# Side-chain swaps in a minibinder against a sigma-70 factor

The target, an RNA polymerase sigma-70 factor from Chitinophaga: MQSFESYNDEQLFLLLQAGSNEAFNILFERYRKRLFLEAFTRLQNEEEANDIVQEVFMWLWNKRATLDIGNCLKPYLVRVVRNKVVDHVRKSTTARNHRQNYTWVADTHTNQLPMEAKELGKQLSEAINSITPASRLAFEQLYLQDKSLREIAIEMDINVQSVKNHIHRALKILRKNLKHSLS

The starting 68-residue minibinder: MLSVEEFFFLYKFLKEFFDEVDEGEDEVYDIVKKVFKGGPENGIDVLYEELQKNPKVKELFLKFLKIN

Here is the predicted structure of the unmutated complex.
């Protein structure tokens, strides 16, 4: 008997809408790590990130019959996680302005780093600094300020596709640098 | 010693690698999480060290880098 694990997201979502616990579990395993990373990036807390992922899947199950996602399940789930993270942050700090202030605790895990790794970091920094100011702004607004592509497009007075192109060009520079540095 | 902005460029790129990997998903997931924990100061160094420790993932990453 073939399991549902070979099914694509559209097939699994239809089965989920029909009430299949098997389809639900497969979708959970397929996406839990990806969604965890989305939440963990913002929350920097594993327990809270796991709670958000659980909330997303409980919400998906409860809403399954009324959702019209089509073939867009992955981007939809990513958006739901991001929205729940924003709400979670607001509830935790209702009186404070919590722009995305990331905090990394100095951990001595990497006290003795290879010279090659330090040179890689320097070369990557130089490559990133060669990215045009417009592409850097688009990237910052998307990933550090949690703005939607539509919001960025309005603020930069360009269309959404142009915002995507800025992000793509920036990432292409990183790809090229990493390829040279690691070869 | 990446800036926060520069670090998020790197981190986003690693998440795209994770999104495309079929084999070695658990190992890549662990690496991406460790890189984020390293942050701007240590993240690139963590990436380099983890790729050296895991030749299979390094091979997959180099293959990913060759695809546009």
């Amino acid at each position: 008997m073939q399991s549902f694990e070979s099914y694509n997201d559209e097939q699994l979502f239809l089965l989920l809408q029909a009430g299949s616990n098997e389809a639900f579990n497969i979708l959970f395993e397929r996406y839990r790590k990806r969604l965890f990373l989305e939440a963990f990036t913002r929350l920097q807390n594993e327990e809270e990130a796991n709670d958000i992922v659980q909330e997303v899947f409980m919400w998906l199950w409860n809403k399954r019959a009324t959702l019209d996602i089509g073939n867009c399940l992955k981007p939809y789930l990513v958006r739901v996680v991001r929205n729940k993270v924003v709400d979670h942050v607001r509830k935790s700090t209702t009186a404070r302005n919590h722009r995305q202030n990331y905090t990394w605790v100095a951990d001595t895990h990497t006290n003795q780093l290879p010279m090659e790794a330090k040179e890689l970091g320097k070369q990557l920094s130089e490559a990133i600094n060669s990215i045009t100011p417009a592409s850097r702004l688009a990237f910052e607004q998307l990933y550090l300020q949690d703005k939607s592509l539509r919001e960025i497009a309005i603020e930069m007075d360009i269309n959404v596709q142009s915002v995507k192109n800025h992000i793509h060009r920036a990432l292409k520079i990183l790809r090229k640098n990493l390829k040279h540095s690691l070869s | 010693m990446l800036s926060v902005e520069e670090f998020f460029f790197l981190y986003k790129f690693l998440k795209e690698f994770f999104d495309e990997v079929d084999e070695g998903e658990d190992e890549v997931y662990d690496i991406v999480k460790k890189v984020f924990k390293g942050g701007p100061e240590n993240g690139i160094d963590v990436l380099y060290e983890e790729l050296q420790k895991n030749p299979k993932v390094k091979e997959l990453f180099l293959k990913f880098l060759k695809i546009n």

The site is mostly helical. Binder helix 2 lies along target K33 to E46, helix 3 meets L113 to L124, and helix 4 meets R175 to L182. Helix 1 spans the site, from target R34 and L37 to I128 and F139.

Every structure here is predicted, and every binding outcome is computed from those structures rather than measured. Each step makes one or more swaps in the incumbent, the best binder so far.

## V32E

What happens when a helix 2 valine becomes glutamate?

The swap is predicted to impair binding. Binder V32 rests against target L37, whereas the variant cannot be placed reliably. A carboxylate is probably a poor partner for that leucine, and valine stays.

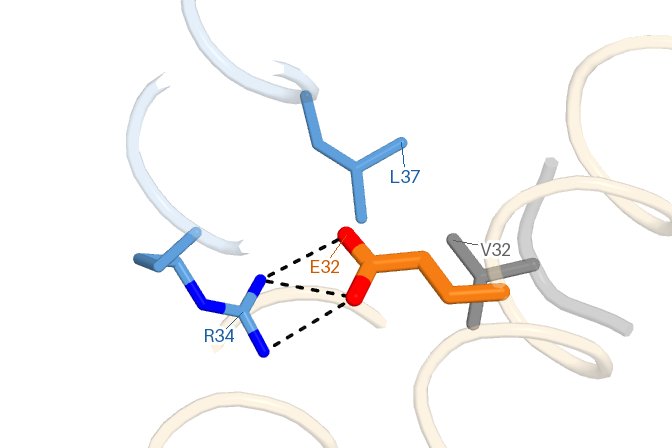
V32E beside target R34 and L37, with the old side chain gray, the new one orange and target residues blue. In every panel, a dashed line is a polar contact in that particular model; the text counts only contacts that most of the models share.

## N42Q

Does lengthening a loop amide by one carbon matter?

Predicted binding is about the same, so the incumbent stands. Binder N42 hydrogen-bonds to target T110, while glutamine only grazes D107, T110 and N111. That bond appears dispensable.

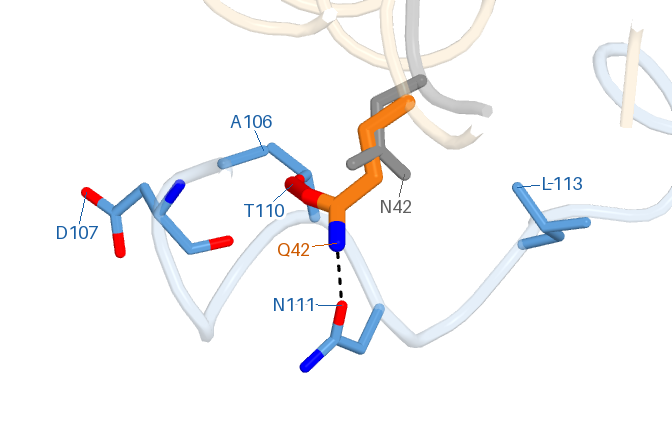
N42Q among target A106, D107, T110, N111 and L113.

## K12R/Y29F

What comes of pairing conservative swaps in helices 1 and 2?

The modelled interaction gets stronger, and both carry forward. Binder R12 keeps lysine's contacts with target F139 and Y143, and F29 keeps tyrosine's with target K33, F36 and L37. These unchanged partners do not explain the gain, and neither swap can be credited alone.

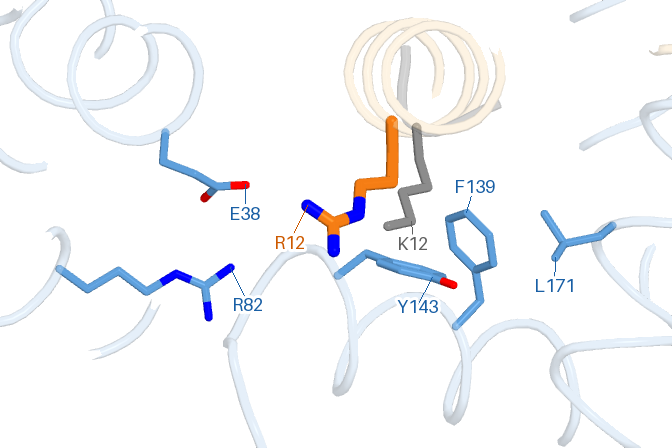
K12R with target E38, R82, F139, Y143 and L171.

## E5Q/K33D

How does the binder fare with one charge neutralized and another reversed?

The pair is predicted to weaken binding greatly and is dropped. In the incumbent, E5 forms a salt bridge with target R136, and binder K33 forms one with target E46. The variant has no dependable placement. Neither new residue could keep its bridge, and aspartate may repel E46, but their effects cannot be separated.

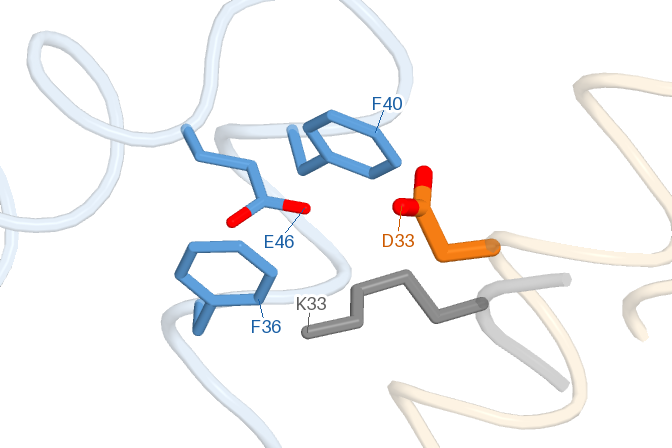
K33D laid onto the incumbent's pose, near target F36, F40 and E46.

## L10S

Can serine stand in for a helix 1 leucine?

The modelled interaction gets much weaker, so leucine remains. Binder L10 touches target L124, and with serine the binding arrangement becomes uncertain. So large an effect suggests that leucine also supports the binder's own hydrophobic packing.

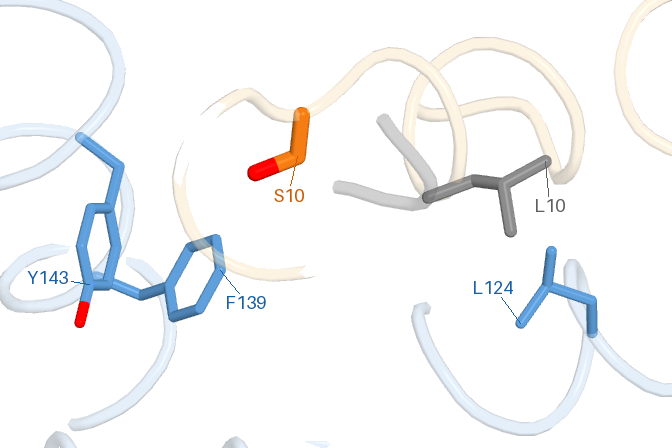
L10S overlaid on the incumbent's pose, with target L124, F139 and Y143.

## E5I/E6F

What if two neighboring glutamates turn hydrophobic?

Together they are predicted to impair binding, and neither is kept. Binder I5 meets target F139 and E140, while F6 meets L124, I128 and L174. Gone are E5's salt bridge to target R136 and E6's hydrogen bond to S125. The added nonpolar contact apparently fails to repay those losses.

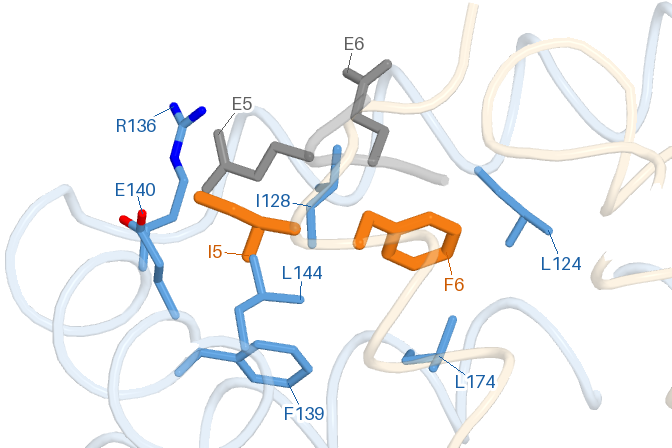
E5I/E6F amid target L124, I128, R136, F139, E140, L144 and L174.

## F36L

How does leucine compare with phenylalanine at binder position 36?

Leucine is predicted to weaken binding, so the ring stays. Phenylalanine reaches target F40, T41, Q44, Y102 and W104, with a backbone hydrogen bond to W104. Leucine retains only F40, and is probably too small to cover this partly aromatic surface.

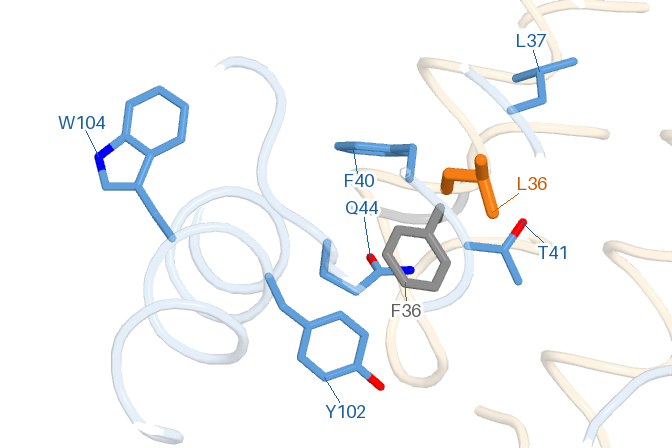
Binder F36L facing target L37, F40, T41, Q44, Y102 and W104.

## K15L

What follows when a helix 1 lysine becomes leucine?

The modelled interaction gets much stronger, giving a new incumbent. Binder K15 forms a salt bridge with target E38, whereas leucine settles against R34 and L37. It plausibly buries nonpolar surface while removing a positive charge near R34. Elsewhere, binder E20 gains a salt bridge to target R175, which may contribute.

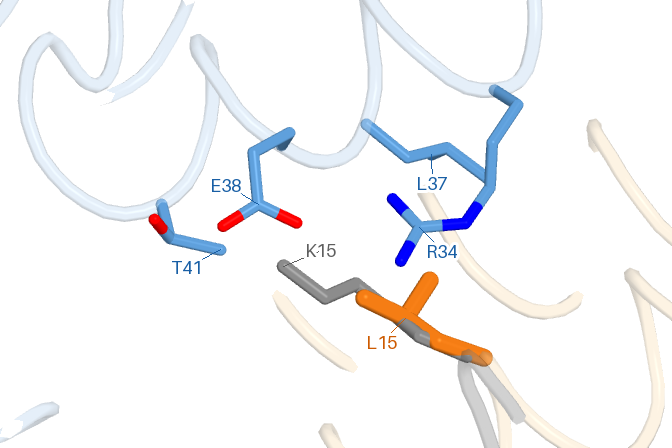
K15L next to target R34, L37, E38 and T41.

## Y11S/E41T

What do a serine in helix 1 and a threonine in a loop do together?

They are predicted to improve binding, and both are kept. Binder Y11 contacts target T41 and hydrogen-bonds to the L37 backbone, while serine only brushes T41. Binder position 41 has no steady target contact either way.

Elsewhere, binder F8 gains contact with target T41 and R12 gains a hydrogen bond to target Y143, although binder F36 loses target W104. The benefit may come from this resettling and cannot be assigned to either swap.

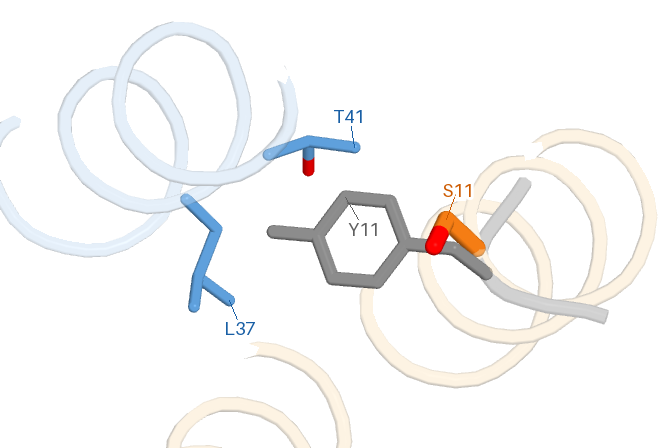
Y11S alongside target L37 and T41.

## F13L

What is the effect of trading the ring at position 13 for leucine?

This swap is predicted to strengthen binding and joins the incumbent. Binder F13 lies against target L174, R175 and L178, and leucine keeps the first two. A smaller side chain may fit this helix more comfortably, though the contacts alone do not show why.

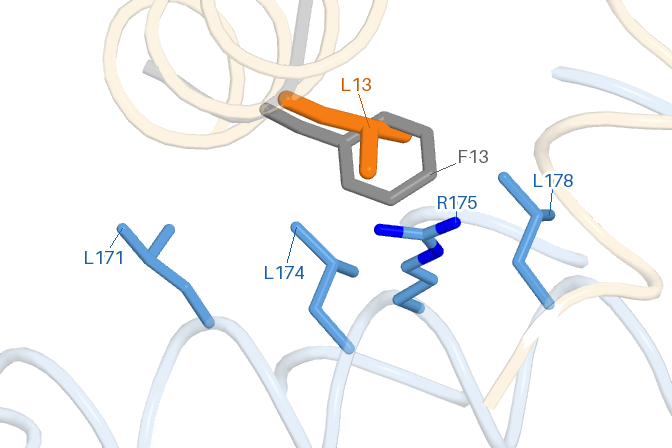
F13L against target L171, L174, R175 and L178.

## L65D

How does helix 4 respond to aspartate in place of leucine?

The modelled interaction is essentially unchanged, and leucine is retained. Binder L65 contacts target R175, L178 and K179, while aspartate makes only a backbone hydrogen bond with R175. New contacts from binder Y48, L51 and F61 to target leucines may offset the loss.

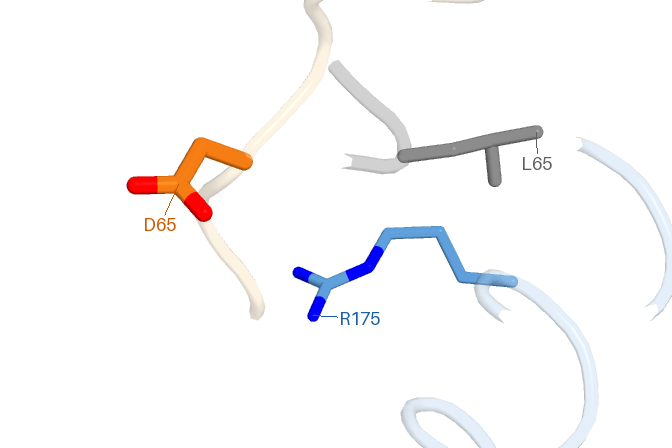
L65D near target R175, with the old binder laid onto the new pose.

## E6L

What does leucine at position 6 do on its own?

It is predicted to impair binding, so glutamate stays. Leucine keeps contact with target I128 and adds L124, but cannot hydrogen-bond to S125. This single swap suggests that the polar contact is worth more than extra hydrophobic surface here.

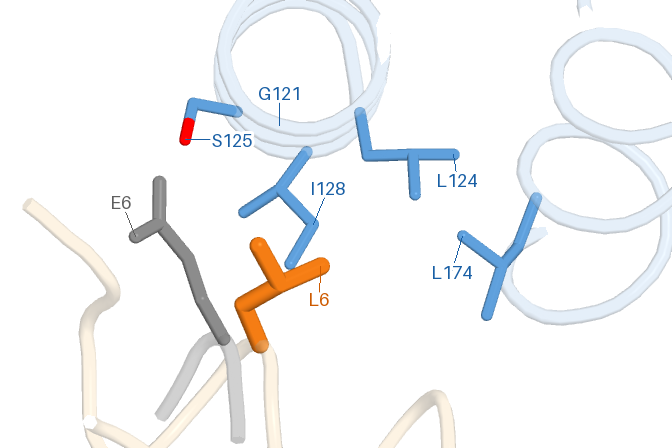
E6L with target G121, L124, S125, I128 and L174.

## L10E/E25Q

What if helix 1 gains a glutamate while helix 2 loses one?

The modelled interaction gets far weaker, and the incumbent holds. Beforehand, binder L10 only skims target L124, as E25 does target K33. Afterward the binder shifts: E10 sits by target F139 and L144, Q25 has no lasting partner, and the links to target R136 and S125 disappear. Given L10S, losing leucine is the likelier cause, though this step does not isolate it.

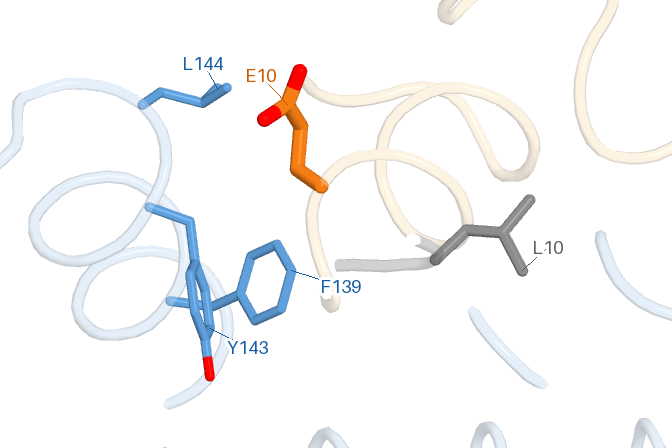
L10E by target F139, Y143 and L144, with the old binder superimposed on the new pose.

## K33Y

Can tyrosine take over from the binder's K33?

Predicted binding holds level, and the swap is not adopted. Both side chains contact target F36, F40 and E46, with tyrosine replacing the E46 salt bridge by a hydrogen bond. Binder K37 gains its own bridge to E46, perhaps compensating.

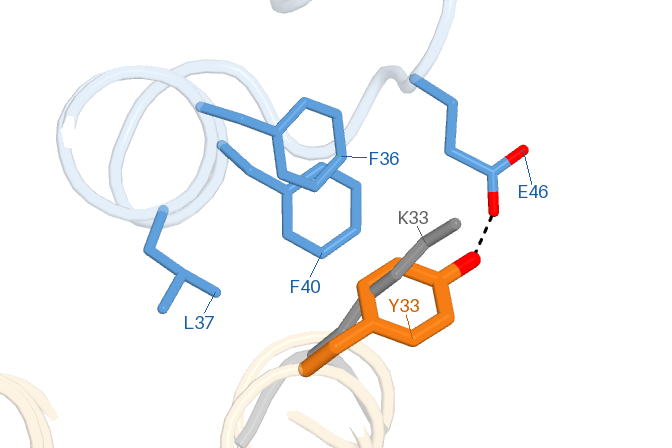
Binder K33Y beside target F36, L37, F40 and E46.

## K66Y

Does a tyrosine near the binder's C-terminus make a difference?

The modelled interaction scarcely changes, so lysine remains. Binder K66 hardly reaches target K179, while tyrosine leans against it. This peripheral contact seems to add little.

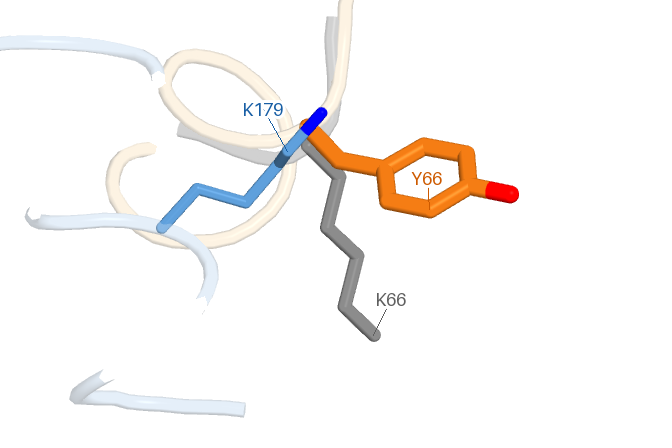
K66Y next to target K179.

## V4K/E6F

How does phenylalanine at position 6 fare alongside lysine at position 4?

The combination is predicted to weaken binding and is set aside. Binder V4 has a faint contact with target L144, and lysine finds no steady partner. F6 again meets target L124, I128 and L174 at the cost of the S125 hydrogen bond. That fits the other swaps at position 6, although V4K may share responsibility.

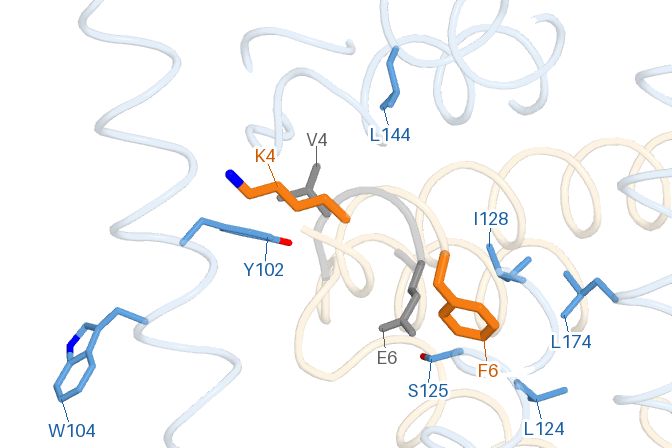
V4K/E6F with target Y102, W104, L124, S125, I128, L144 and L174.

## What this target wants

The best design carries Y11S/K12R/F13L/K15L/Y29F/E41T. Its interface is modelled confidently, and it is predicted to bind far more strongly than the start.

Its sequence: MLSVEEFFFLSRLLLEFFDEVDEGEDEVFDIVKKVFKGGPTNGIDVLYEELQKNPKVKELFLKFLKIN

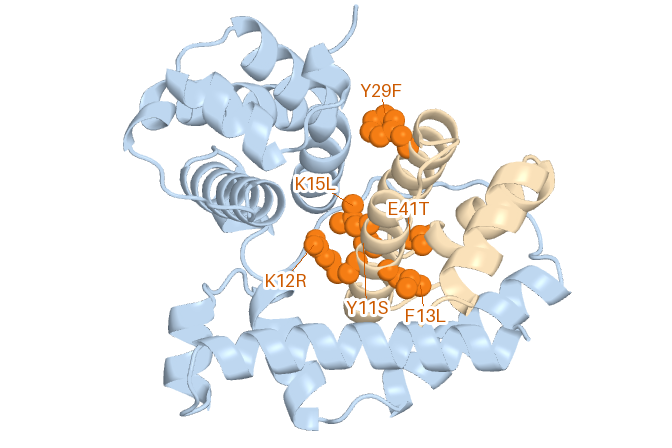
The whole final complex, with the target pale blue, the binder pale orange and side chains that differ from the start as orange spheres.

The predictions favor hydrophobic side chains around target L37 and F40: leucine at binder position 15, valine at 32 and phenylalanine at 36, accompanied by F18 and F29. Toward target F139 and L174, binder F8 and F9 supply aromatic contacts, though neither is varied here, and position 13 does better with leucine than phenylalanine.

They also favor selected polar partners: binder E6 for target S125 and, on evidence from paired swaps, E5 for target R136. Binder position 33 accepts lysine or tyrosine opposite target E46. Binder S11, R12, F29 and T41 are supported only as members of pairs, while positions 42, 65 and 66 tolerate the swaps tried.

The predictions argue against polar replacements for binder L10, hydrophobic ones for E6, a smaller side chain at 36, and acids at 32 and probably 33.